Mutating a minibinder against a DinB-like protein

The target is a DinB-like domain-containing protein from Paenibacillaceae: MFERPTADDCPPAPWKYVQLVPEGDLLEIYERQREETKALLSGLTDEQADFRYAEGKWSIRQVVGHFTDNERVWMYRLLRIARNDPQELPGYDEQIFAQYAPHERMPLDAVIAEYDAVRAASLTLLRHLPAEAWHRAGSFAGGRLTALAAACVSIGHEIHHMNIIKERYLK

The starting design is a 68-residue minibinder: QLFDLFSFDEEKLSEDDRALLRRVRAARERYARAIAEGRDASGPRSEFQALYRRLFERLDAKGLLDFN

Structure prediction before any mutation:
């Protein structure tokens, strides 16, 4: 079982996502979520994938593209922290990313394939991290962020969005 | 875009929360400027971190944050 981060290991907003991560081995959680996400999305029609539950909300296709992008960004942050890079880590604008992303023009199976490939890359990085690297800390939003916390934020963010898909899009 | 992972509607903030938000933005700018100029950023970093945490906690307690 992986040790869990504490609230002092990340800034307050990311901490909300850490709290969504179930107990257990982190890499097993990553693999289980990968299979659950793929199974749910593979069963969707194009009409479901294009659905927006309210004006101004993303389609399911965009939500999946978003948490795929978010995993790339959080793995980038984790990578730099694990390599002892002291530089302040940049933020990103989720709305601008969604605006310029190709996800709405991609077949759903291509969106799923990108998600799966990004997860595969994340798992290779995480599986081979030296034990001491997990507790290294960098700077994000002026605060302490450990590599372990970054990994938890990434998967918790996907869990958050998958819950929204189930509750608001597919109810 | 002040921070990723959450947003809020500035029109819904109290006057006190707006004043705090202005202080957070100013502190972020001072921190960013210290980094860009190669100066010691530790003081500006601590100020920004404290104000950001205070703003987040106040808005979260009031239910004003949208986590997207």
């Amino acid at each position: 079982m992986f040790e869990r981060p504490t609230a002092d290991d990340c800034p307050p907003a990311p901490w909300k996502y850490v709290q969504l991560v179930p107990e257990g081995d982190l890499l097993e959680i990553y693999e289980r979520q990968r299979e659950e996400t793929k199974a749910l999305l593979s069963g969707l029609t194009d009409e479901q994938a294009d659905f927006r539950y309210a004006e101004g909300k993303w389609s399911i296709r965009q939500v999946v593209g978003h948490f795929t992008d978010n995993e790339r960004v959080w793995m980038y942050r984790l990578l730099r922290i694990a390599r002892n890079d002291p530089q302040e880590l940049p933020g990103y604008d989720e709305q601008i990313f969604a605006q310029y992303a190709p996800h709405e023009r991609m077949p759903l199976d291509a969106v799923i394939a990108e998600y799966d490939a990004v997860r595969a890359a994340s798992l290779t990085l995480l599986r081979h991290l030296p034990a001491e690297a997990w507790h290294r800390a960098g700077s994000f939003a002026g605060g302490r962020l450990t590599a372990l916390a970054a990994a938890c934020v990434s998967i918790g963010h996907e869990i958050h969005h998958m819950n929204i898909i189930k509750e608001r899009y597919l109810k | 875009q002040l921070f990723d992972l959450f947003s809020f509607d500035e029109e819904k903030l109290s006057e006190d929360d707006r004043a705090l938000l202005r202080r957070v933005r100013a502190a972020r700018e001072r921190y960013a400027r210290a980094i860009a100029e190669g100066r010691d950023a530790s003081g500006p970093r601590s100020e920004f971190q404290a104000l950001y945490r205070r703003l987040f906690e106040r808005l979260d307690a009031k239910g004003l944050l949208d986590f997207n």

The binder's two helices lie against target P12, A13, K16, E88 and the stretch from S139 to G142. Its N-terminal loop reaches target Y17, W74, R77 and E94, while its C-terminal tail meets target K16, Y17, H66 and H160. All structures and binding outcomes here are computed, not measured. Each mutant is made from the baseline, the best design so far, and compared with it.

1. Q: Is A32Y a gain or a loss for binding? A: A predicted gain, and it becomes the baseline. In helix 1, alanine makes no lasting contact, whereas tyrosine reaches target E88, and binder Y52 now touches target A141. The larger side chain probably covers surface that alanine leaves unused.

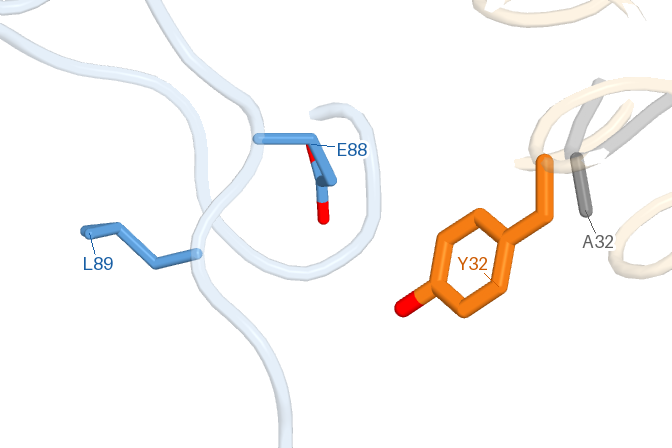
A32Y near target E88 and L89, with the old side chain gray, the new one orange and target residues blue. The close-ups each come from a single predicted structure, whose polar contacts are dashed; the text goes by what most predictions agree on, which may be fewer bonds.

2. Q: What happens to binding with D4Q? A: It is predicted to go down. This loop aspartate forms a salt bridge with target R77, which glutamine reduces to a hydrogen bond. The charge pair seems worth more than relief from the nearby negative charge of target E94.

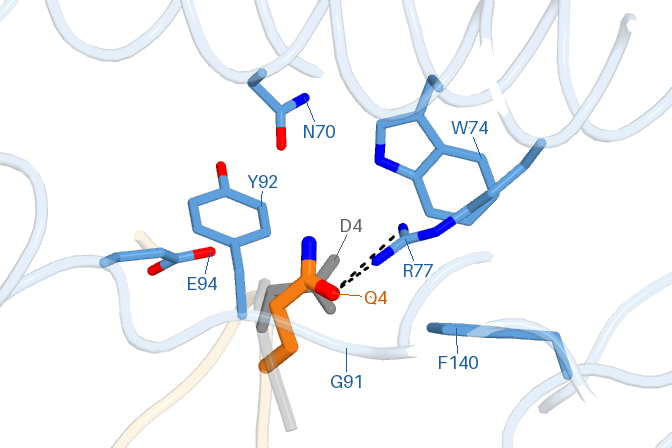
D4Q with target R77, Y92 and E94.

3. Q: Does R53L tighten or loosen the modelled complex? A: It loosens it. Both side chains rest on target P12 from helix 2, so the contacts do not explain the loss.

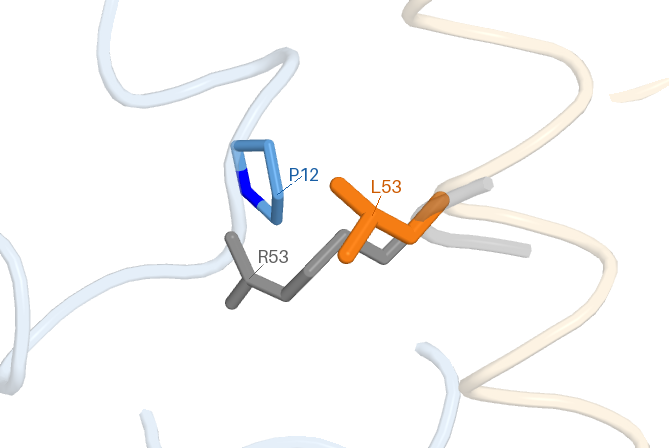
R53L beside target P12.

4. Q: How would you characterise the outcome of L5M? A: Predicted binding is about unchanged, so leucine stays. Methionine keeps this loop position's backbone hydrogen bonds to target Y17 and E94 and still touches Y17 and W74, trading P14 for H157. One flexible hydrophobic chain apparently stands in for another.

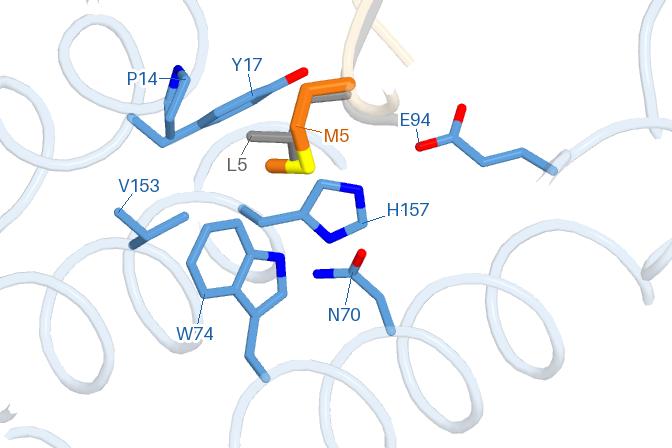
L5M among target P14, Y17, W74, E94 and H157.

5. Q: Is L5R a poorer or a better binder than the baseline? A: Far poorer, by prediction. Arginine gains a salt bridge with target E94 and hydrogen bonds to N70 and Y92, but loses both backbone bonds and the contacts with target P14 and W74. Accommodating the charge may pull the loop out of place.

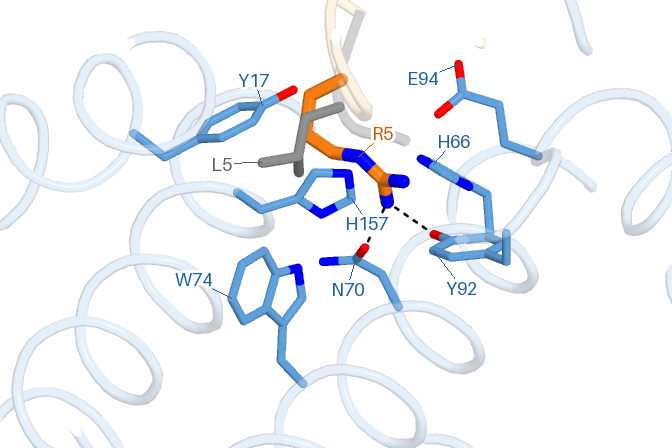
L5R among target Y17, N70, Y92 and E94.

6. Q: Which tag suits L5Y: better, worse or tie? A: Worse, by a large predicted margin. Tyrosine retains only the contact with target P14, and again both backbone bonds disappear. The rigid ring may be too bulky to let the loop settle.

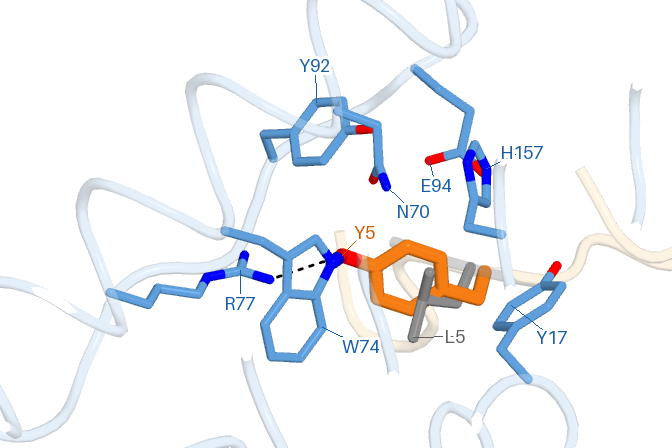
L5Y with target Y17, W74 and E94.

7. Q: Would you call Y31H a gain or a loss? A: A large predicted loss. From helix 1, tyrosine hydrogen-bonds to target E88 and lies against G142. The mutant cannot be placed reliably, so it is only an inference that the shorter histidine fails to span the two.

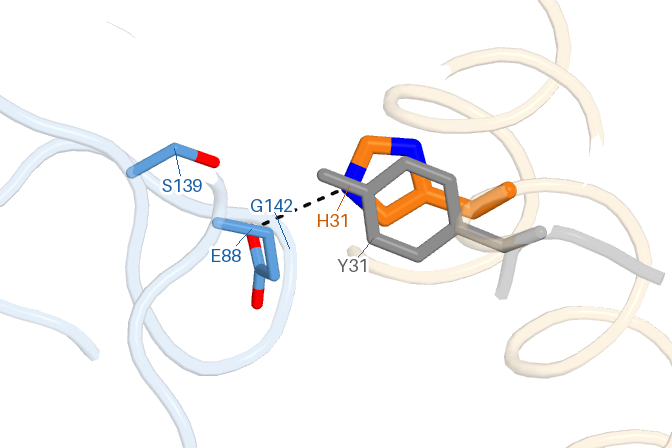
Y31H near target E88, S139 and G142.

8. Q: Where does binding go with F67R? A: Down, in the prediction. The tail phenylalanine lies against target K16 and Y17, its backbone bonding to H160; arginine merely touches H160. A positive charge is plausibly a poor substitute for a ring beside a lysine.

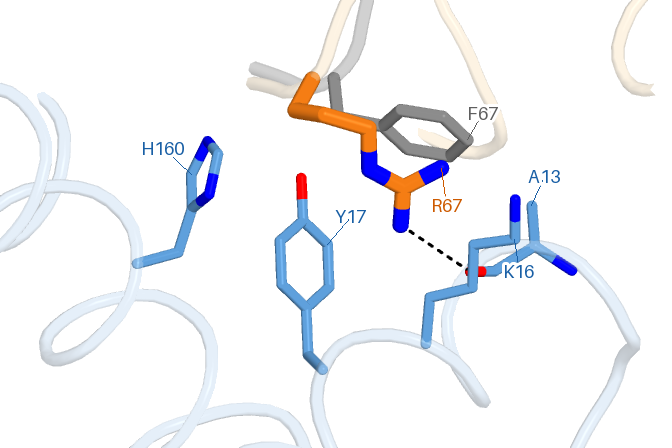
F67R with target K16, Y17 and H160.

9. Q: Is the modelled complex tighter or looser with Q49L? A: Much looser. In helix 2, glutamine sits against target G142 and G143, where exposed backbone may prefer a polar neighbour. The mutant's placement is too uncertain to confirm this.

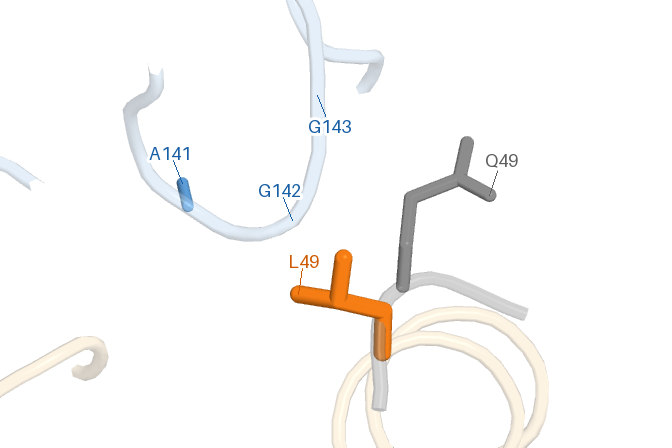
Q49L beside target A141, G142 and G143.

10. Q: How would you describe binding after Y32R? A: Greatly impaired, as computed. Although opposite in charge to target E88, arginine finds no stable partner, and the tyrosine's contact is lost. A broad ring seems to serve here where neither alanine nor a mobile charge does.

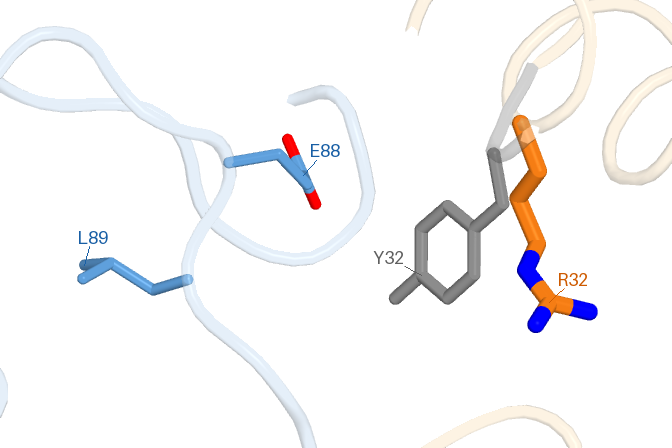
Y32R near target E88 and L89.

11. Q: Does F56M bind better or more poorly than the baseline? A: It is predicted to bind far more poorly. This helix 2 phenylalanine covers target P12, A13 and K16, and methionine yields no dependable arrangement of the complex. Being hydrophobic is apparently not enough.

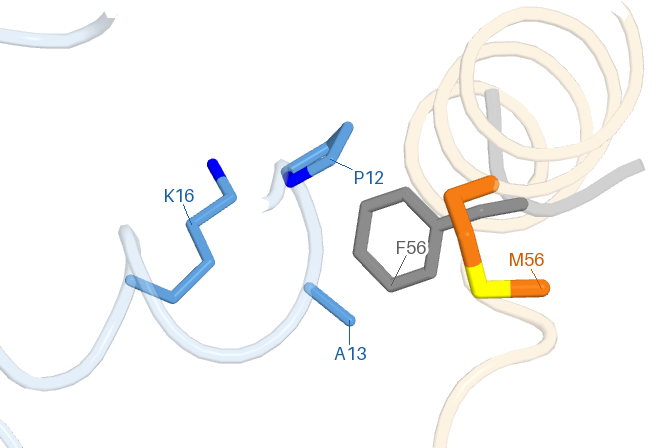
F56M with target P12, A13 and K16.

12. Q: Better, worse or tie for F56L? A: Far worse in the model, again with uncertain placement. Since branched leucine fares as badly as methionine, the patch at target P12, A13 and K16 probably calls for a wide, flat ring.

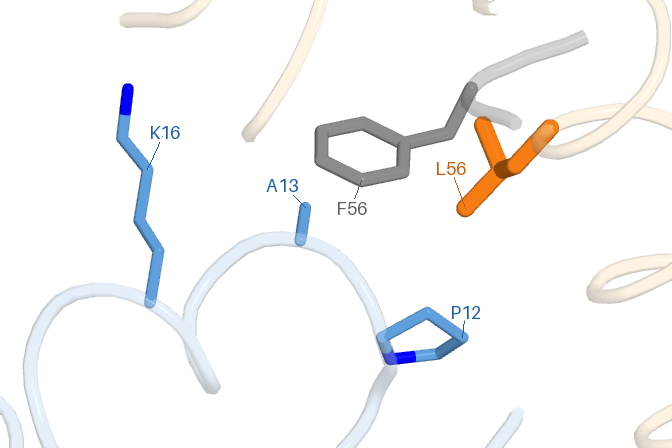
F56L with target P12, A13 and K16.

13. Q: In your view, does binding gain or lose from N68R? A: It gains in the prediction, and the mutation joins the baseline. The binder's terminal residue keeps backbone hydrogen bonds to target Y17, H66 and H157 but drops the one to H161. No new contact appears to explain the improvement.

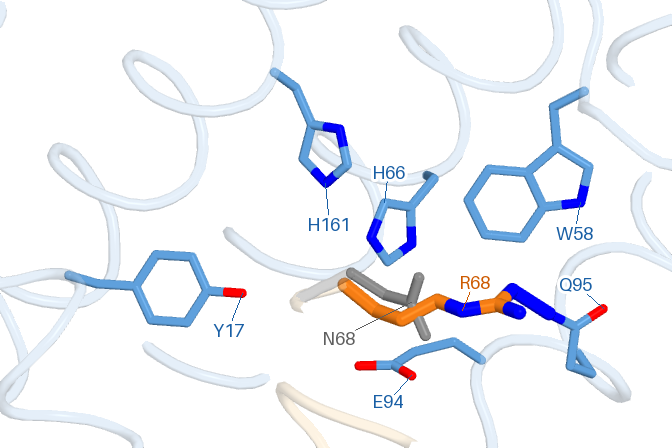
N68R among target Y17, H66, E94 and H161.

14. Q: What does D60Q do to binding? A: Predicted binding falls sharply. The helix 2 aspartate forms a salt bridge with target K16, while neutral glutamine holds on to nothing. Binder F56 also loses touch with that lysine, suggesting that the bridge positions it against the ring.

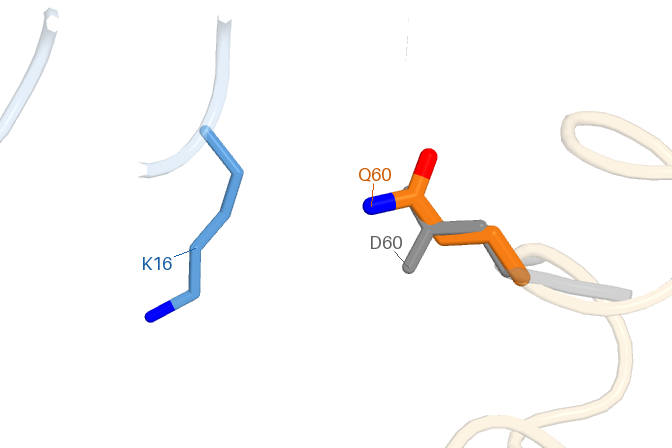
D60Q beside target K16.

15. Q: Does R68H tighten or loosen the modelled complex? A: Neither to any clear degree, so arginine stays. Histidine keeps backbone bonds to target Y17 and H157, loses the one to H66 and touches E94. This terminus seems to grip largely through its backbone, though that does not explain why asparagine trails.

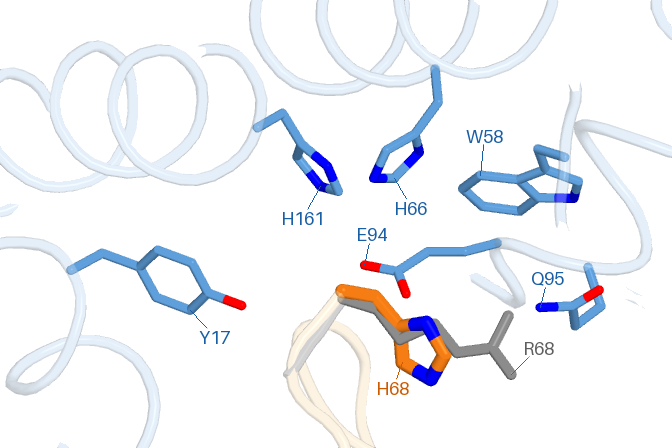
R68H among target Y17, H66 and E94.

16. Q: How would you sum up the effect of L5G? A: Improved predicted binding, and it becomes the baseline. Glycine gives up leucine's contacts with target P14, Y17, W74 and V153 and the backbone bond to E94, but keeps the one to Y17. Binder F3, D4 and F6 gain contacts with target A13, F140 and K16, respectively, so flexibility may let the loop settle better. Notice that leucine, methionine and glycine all preserve the bond to target Y17, while arginine and tyrosine break it.

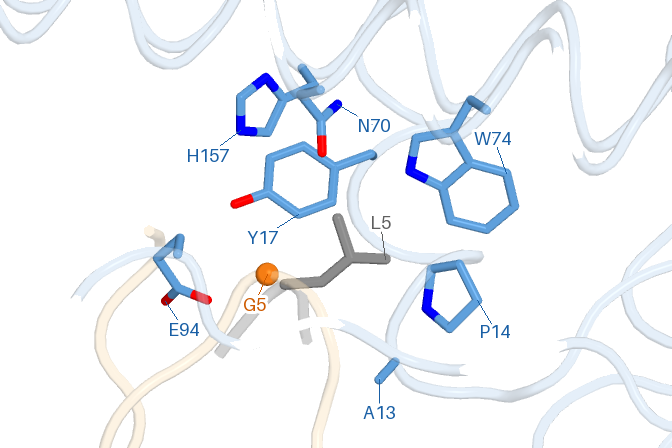
L5G among target A13, P14, Y17, W74 and E94.

17. Q: Is F67L a poorer or a better binder than the baseline? A: A far poorer one, as modelled. Leucine still touches target Y17 and H160 but misses K16, and binder F6 loses target Y17. Taken with the arginine mutant, this suggests that the tail needs a ring broad enough to reach both K16 and Y17 on the target.

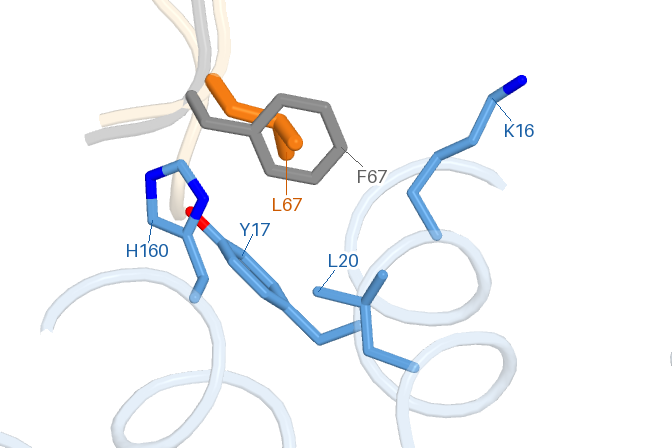
F67L with target K16, Y17, L20 and H160.

18. Q: How would you tag F56K: better, worse or tie? A: Much worse by prediction, with no trustworthy placement. Lysine removes the ring that covers target P12, A13 and K16, as methionine and leucine do, and may also repel target K16.

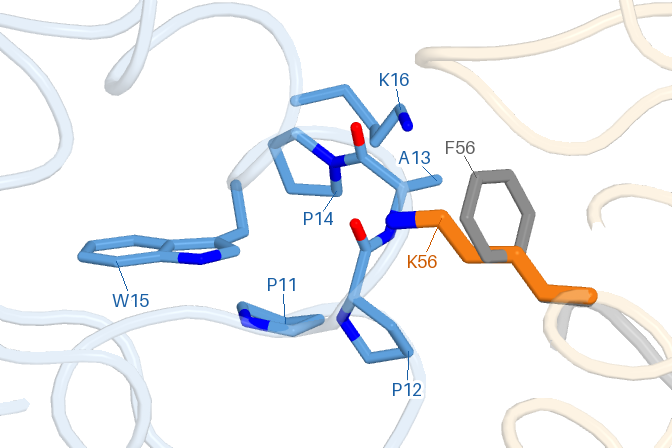
F56K laid onto the earlier design's pose, near target P12, A13 and K16.

The best design carries L5G/A32Y/N68R and is predicted to bind far better than the start, with a confidently modelled interface: QLFDGFSFDEEKLSEDDRALLRRVRAARERYYRAIAEGRDASGPRSEFQALYRRLFERLDAKGLLDFR

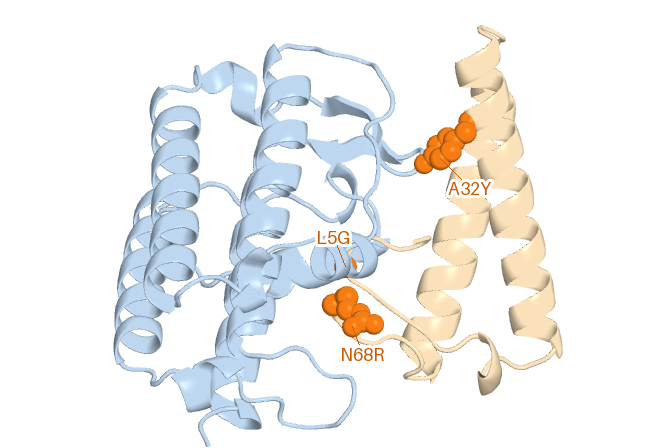
The whole final complex, with the target pale blue, the binder pale orange and side chains that differ from the start as orange spheres.

What does this target want from a binder? The predictions favor aromatic rings at four binder positions: F56 over target P12, A13 and K16, F67 across target K16 and Y17, and Y31 and Y32 against target E88. They also favor acidic side chains at binder 4 and 60, paired with target R77 and K16. Binder Q49 and R53 both do better than leucine, for less certain reasons.

At binder 5 and 68, backbone hydrogen bonds appear central. Glycine does best at 5, keeping the bond to target Y17. Arginine or histidine suits 68, and in the final model the arginine also forms a salt bridge with target E94.

The predictions argue against replacing the four rings with smaller, aliphatic or positively charged side chains, neutralising either aspartate, or putting arginine or tyrosine at binder position 5.